Side-chain swaps in a nanobody against a bacterial zinc-binding protein

Target, a bacterial zinc-binding protein or one domain of it: MSEKKSCCCSAAPKLLFACSGGADVGALADQVARKLTADGVAKMFCLAGIGGRVSGILKTTEAASKIVAIDGCPLNCARKSLEEAGFTDFGHVQLADLGFKKGESPVTEERVMTAAMAVAPHFANLS

Starting nanobody, numbered sequentially along the chain: QVQLQESGGGLVQAGGSLRLSCTYSGQTLYNTAIGWFRQAPGKERETVATIIFYRSSTQYADAVKGRFTISRDNAKDTVYLEMNSLKPEDTAVYYCASMRVVDLKLVPENWGQGTQVTVSS

Structure prediction before any mutation:
């Protein structure tokens, strides 16, 4: 019987990967991931480590209970980086699908909140 | 596809209270919020209150602030609208709806059948 509650101390992480590209929508994706991390919804992880095949990053990502990629623009750099590293089971949020447009979406608290509302449900089953 | 069912409507005297329930099932990954809406005869459907799931953040129409409270029981997949100090102008069919972000706005996607609330003077 696992009455020891080890599940609460060693639960597999819930990970966010943001494209963090140079455009305003990339900055927005970045800030959304950081806000959800600060709010305790998930942990923003290092997409560059996925791209660089950094073994510690890959191992932690393989052990994750949930993975979500957030892309600011249609190039989908976060999604493609995860796919190229061999990950196929993850949620994906493309900010364009929410109505954000490159060049018209400077980072504001309201925009970060709007996008966070759409990303957070991907982690709804927190068991 | 999210399915929603309202209950708890009825006839109540002005100044009274009523609690509506919205039970939902069939959640999708894009369910961001549940909103309560109302439609009086001859009027357009209007937002009453919204609860955003990831922080249980709430928003209210000005006409109901301080009188209505929206809340969620995640264990029962139910959202409540507690209506106090009811007025005849609150008379309407009340609907709950699942909501998602489209074009930077929370918009309703799936609707319940509605429940009638009638406030008599």
């Amino acid at each position: 019987m696992s009455e020891k509650k080890s599940c609460c101390c060693s639960a597999a992480p819930k990970l966010l990967f943001a494209c963090s590209g140079g455009a305003d929508v990339g900055a927005l994706a970045d800030q959304v991931a950081r806000k959800l991390t600060a709010d305790g919804v998930a942990k923003m992880f290092c997409l560059a480590g996925i791209g660089g095949r950094v073994s510690g990053i890959l191992k932690t990502t393989e052990a994750a209970s949930k993975i979500v990629a957030i892309d600011g623009c249609p190039l989908n750099c976060a999604r493609k980086s995860l796919e190229e590293a061999g990950f196929t089971d993850f949620g994906h949020v493309q900010l364009a699908d929410l109505g954000f447009k490159k060049g018209e979406s400077p980072v504001t608290e309201e925009r970060v909140m709007t996008a966070a509302m759409a990303v957070a449900p991907h982690f709804a089953n927190l068991s | 596809q999210v399915q929603l069912q309202e209950s708890g409507g009825g006839l109540v005297q002005a100044g009274g209270s009523l609690r509506l329930s919205c039970t939902y099932s069939g959640q999708t990954l894009y369910n961001t919020a549940i909103g309560w809406f109302r439609q009086a005869p001859g009027k357009e459907r209007e937002t009453v209150a919204t609860i955003i799931f990831y922080r249980s953040s709430t928003q209210y129409a000005d006409a109901v602030k301080g009188r209505f409270t929206i809340s969620r029981d995640n264990a029962k997949d139910t959202v409540y609208l507690e209506m106090n100090s009811l007025k005849p102008e609150d008379t309407a069919v009340y609907y709950c709806a699942s909501m998602r972000v489209v074009d930077l706005k929370l918009v309703p996607e799936n609707w319940g059948q509605g429940t009638q609330v009638t406030v008599s003077s």

All structures and changes in binding described here were predicted by computation, not measured in the laboratory.

The first candidate changed L to E at position 29, in the nanobody's CDR1, and was expected to enhance affinity greatly. Both side chains lay against target H122, but glutamate offered a carboxylate, which may suit a histidine better than plain hydrocarbon does. Binder T28 also gained a hydrogen bond to target N125, while binder Y54 lost its packing against target D39 and V41 but kept its hydrogen bond to D39. This candidate became the reference, the best design so far and the basis for further swaps.

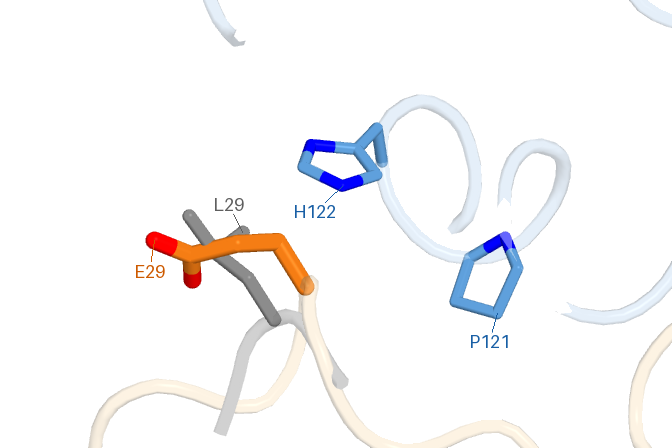
L to E at position 29 beside target P121 and H122, with the old side chain gray, the new one orange and target residues blue. Here and below, any dashes link polar atoms that lie close in one sampled model; the text follows the consensus of the predictions, so the two can differ.

Swapping Y to F at position 54, in CDR2, was predicted to reduce affinity sharply. The tyrosine had nestled among target K35, L36, M113, A116, M117 and A120 and hydrogen-bonded to D39. With phenylalanine, the nanobody could not be placed reliably. Since only the hydroxyl was removed, the bond to D39 was probably important.

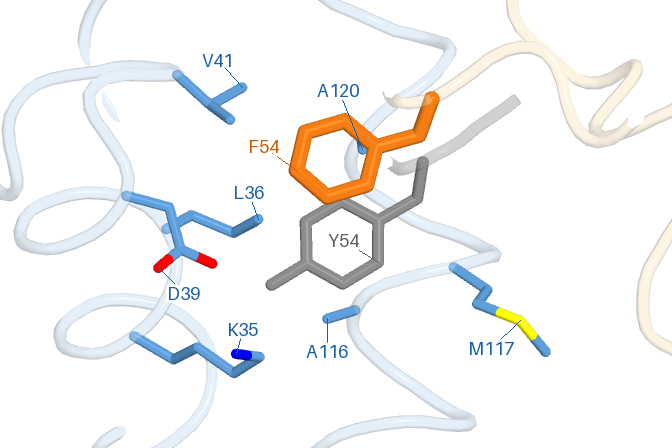
Y to F at position 54, with target K35, L36, D39, V41, A116, M117 and A120.

The next candidate combined T to P at position 32, in CDR1, with L to Q at position 106, in CDR3, and its expected affinity fell steeply. Both original residues had rested on target M117, and the variant had no dependable binding mode. Proline restricts the backbone and glutamine puts a polar group beside a greasy methionine, so either could have been responsible.

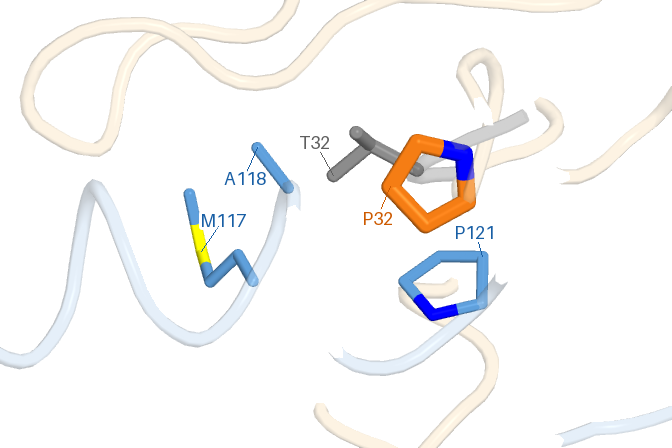
T to P at position 32, overlaid on the earlier design's pose, with target M117, A118 and P121.

A large reduction in affinity was also predicted for D to G at position 103, in CDR3. The aspartate had formed a main-chain hydrogen bond with the backbone of target L98, and the variant's position on the target was uncertain. Glycine can make the same bond, but its flexibility may have loosened the loop that presented it.

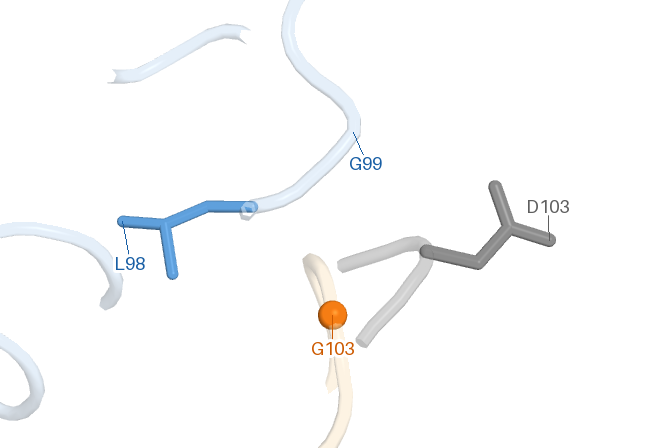
D to G at position 103, near target L98 and G99.

Changing Y to W at position 54 was expected to reduce affinity severely. No trustworthy arrangement replaced the tyrosine's fit between the target helices. Tryptophan is bulkier and, like phenylalanine, has no hydroxyl to offer target D39, suggesting that an aromatic ring alone was insufficient.

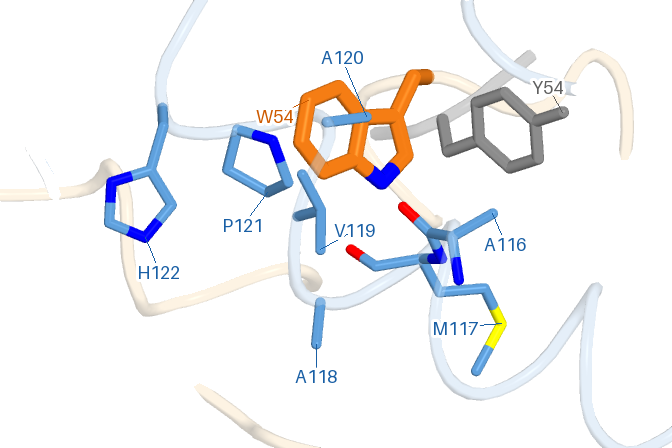
Y to W at position 54, overlaid on the earlier design's pose, with target A116 through H122.

With T to R at position 32, predicted affinity dropped far below that of the reference. Threonine had sat against target M117, whereas the arginine variant found no well-defined placement. A long, charged side chain was plausibly hard to accommodate against this nonpolar stretch of helix.

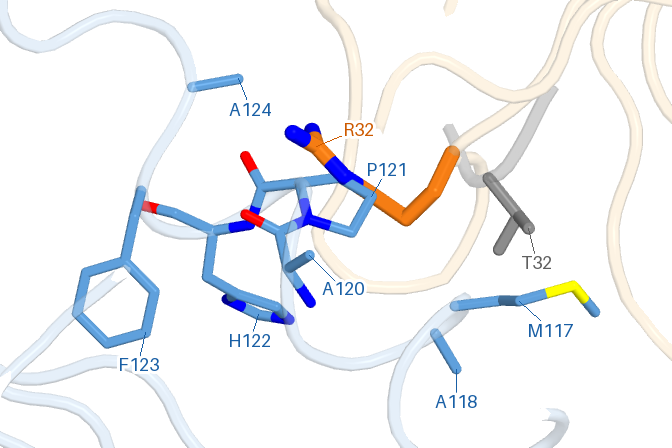
T to R at position 32, overlaid on the earlier design's pose, with target residues including M117, A118 and P121.

The swap of T to L at position 32 was likewise expected to reduce affinity greatly, and it left the complex uncertain. Leucine should be chemically compatible with target M117, which the threonine had touched. Taken with arginine, the result pointed to limited room at this position.

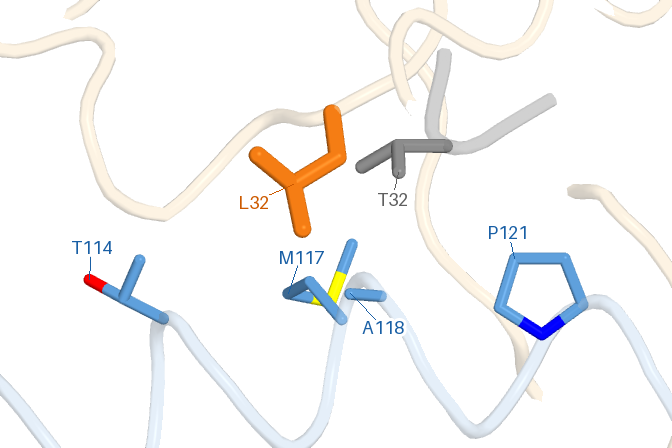
T to L at position 32, with target T114, M117, A118 and P121.

For R to V at position 55, in CDR2, the prediction was much weaker binding. Arginine had formed a salt bridge with target D39, although it also lay near the like charge of target K35. The valine variant could not be docked with confidence, suggesting that the arginine's attraction to D39 outweighed any repulsion.

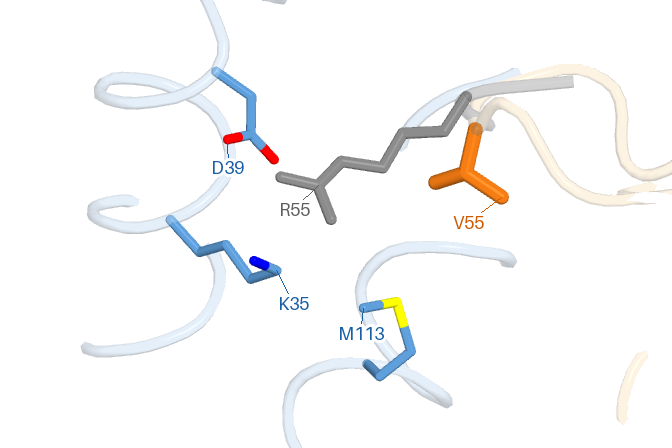
R to V at position 55, overlaid on the earlier design's pose, with target K35, D39 and M113.

Reversing the charge with E to K at position 29 was expected to reduce affinity markedly. Where glutamate had lain against target H122, lysine only grazed P121 and H122, and the hydrogen bond from binder T28 to target N125 disappeared. This supported a preference for an acidic residue here, perhaps because it held CDR1 near the end of the target helix.

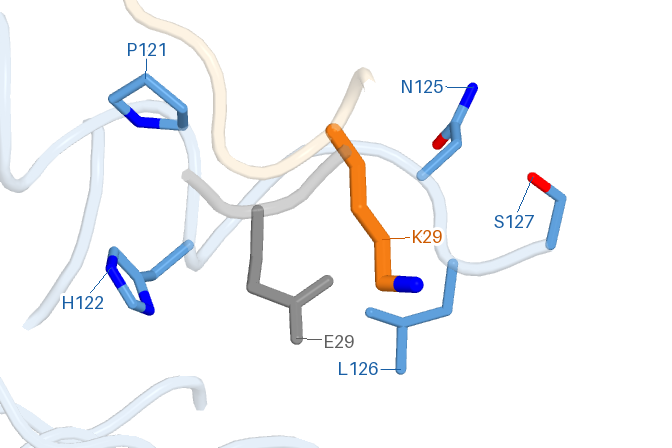
E to K at position 29, with target P121, H122, N125, L126 and S127.

Pairing E to L at position 29 with D to S at position 103 brought a large predicted loss of affinity. Neither the contact with target H122 nor the backbone bond to target L98 could be assessed, because the variant had no reliable pose. Restoring leucine undid the earlier gain, so the effect of serine could not be separated.

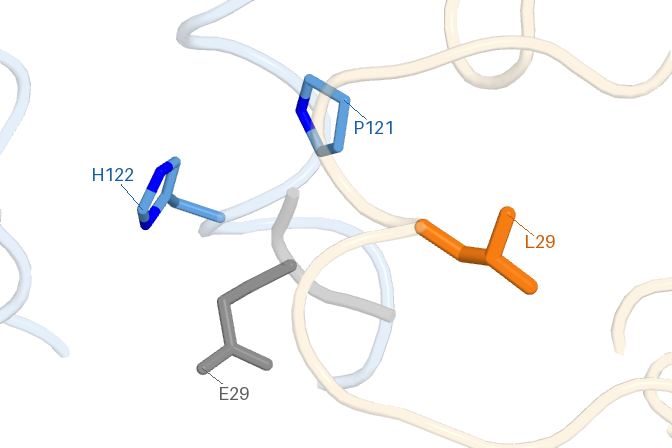
E to L at position 29, overlaid on the earlier design's pose, with target P121 and H122.

Another candidate joined N to F at position 31, in CDR1, with L to W at position 106, and was expected to reduce affinity substantially. The asparagine had only brushed target P121, while the leucine had leaned on target M117. No convincing complex emerged, possibly because one or both aromatic rings crowded the helix.

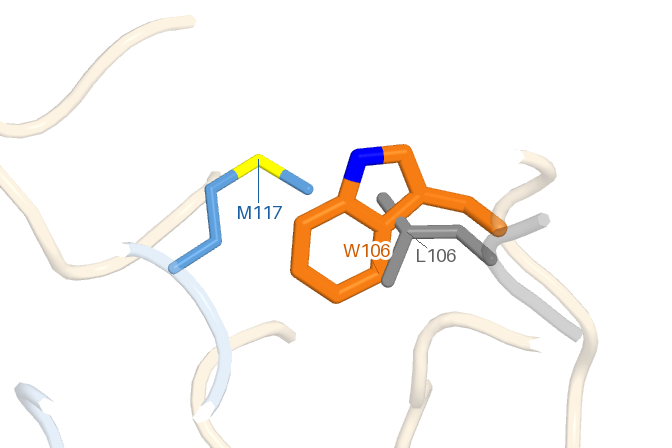
L to W at position 106, overlaid on the earlier design's pose, with target M117.

R to M at position 55 together with L to G at position 106 also lowered expected affinity considerably, leaving the binding mode unresolved. Methionine could not reproduce the salt bridge to target D39, and glycine had no side chain to cover target M117. Either loss might have sufficed.

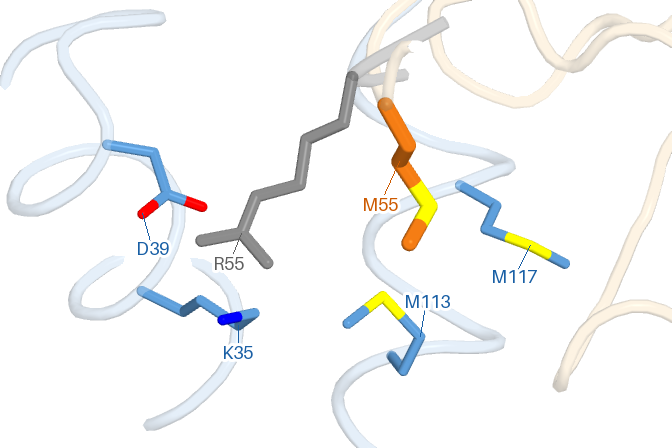
R to M at position 55, overlaid on the earlier design's pose, with target K35, D39, M113 and M117.

The swap of T to A at position 32 was expected to enhance affinity. Alanine kept the threonine's contact with target M117, while binder Y54 regained contact with target V41 and binder V101 lost contact with target T114. Given the results with leucine and arginine, a smaller side chain probably let CDR1 settle more comfortably against the helix. This candidate, carrying E29 and A32, became the reference.

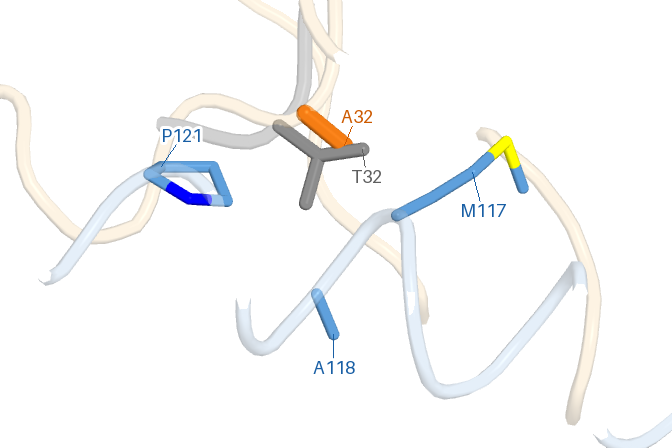
T to A at position 32, with target M117, A118 and P121.

On that background, R to V at position 55 with V to A at position 102, in CDR3, was predicted to reduce affinity strongly. In this reference the arginine lay near target K35 without bridging to D39, and the valine replacing it reached target M113. Position 102 made only marginal contact with target L98 before and after. These contacts did not explain the loss, although it agreed with the earlier result for V55 alone.

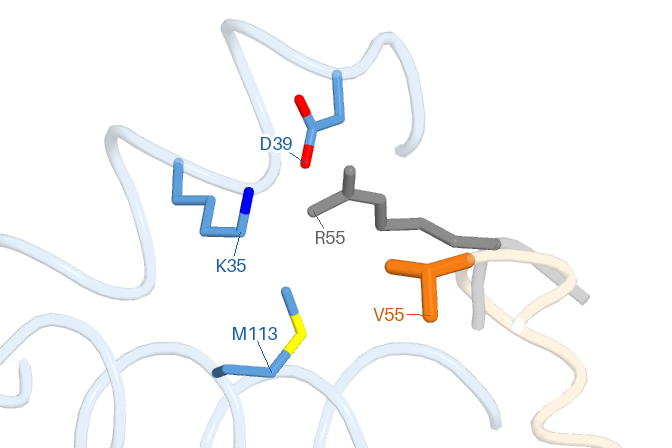
R to V at position 55, with target K35, D39 and M113.

An enhancement of affinity was expected from N to I at position 31 combined with I to T at position 52, in CDR2. Position 31 still only skimmed target P121, position 52 still rested on target M117, and binder Y54 lost its contact with target V41. The contacts offered no clear reason for the gain, and neither swap could be credited alone. Both were carried forward.

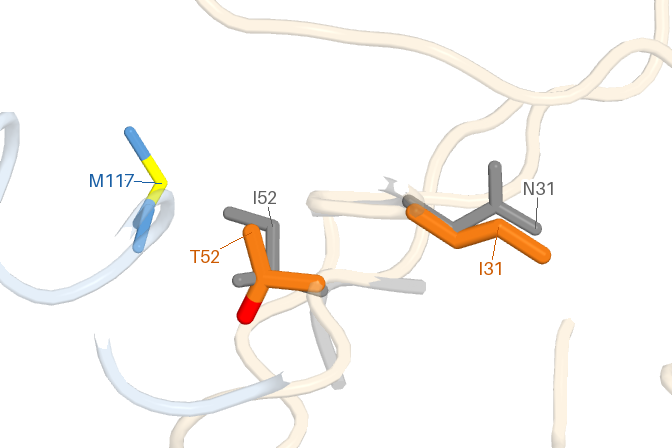
I to T at position 52 and N to I at position 31, shown with target M117.

This last candidate was the best overall. It differed from the start at E29, I31, A32 and T52, had a confidently modelled interface that included the salt bridge from binder R55 to target D39, and was expected to bind far more strongly than the starting nanobody.

Final nanobody: QVQLQESGGGLVQAGGSLRLSCTYSGQTEYIAAIGWFRQAPGKERETVATITFYRSSTQYADAVKGRFTISRDNAKDTVYLEMNSLKPEDTAVYYCASMRVVDLKLVPENWGQGTQVTVSS

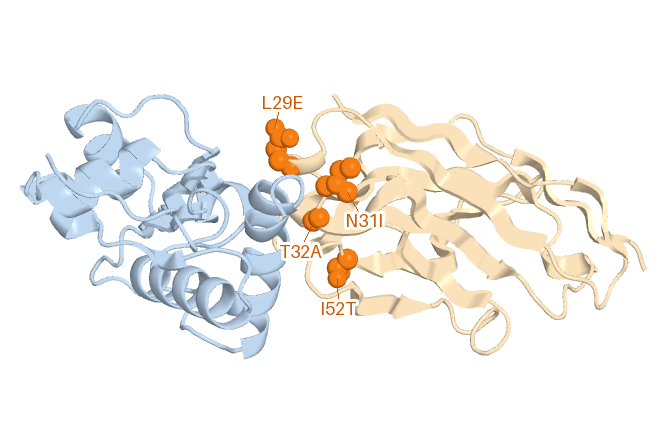
The final complex, with the target pale blue, the nanobody pale orange and the side chains that differ from the start as orange spheres.

Overall, the predictions favored a binder that surrounded target M117 with small or medium side chains, here A32, T52, V101 and L106, alongside the ring of Y54. Near target D39 they favored tyrosine at position 54, for its packing and hydroxyl, and arginine at position 55. Near target H122 they favored glutamate at position 29, accompanied by the hydrogen bond from binder T28 to target N125. In CDR3, binder D103 and L104 bonded to the backbone of target L98, with L104 also covering target G99 and F100. The predictions disfavored large residues at position 32, other aromatics at 54, lysine at 29, loss of the arginine at 55 and glycine at 103. Leucine appeared the safest choice at position 106, although its replacements were only examined alongside other swaps.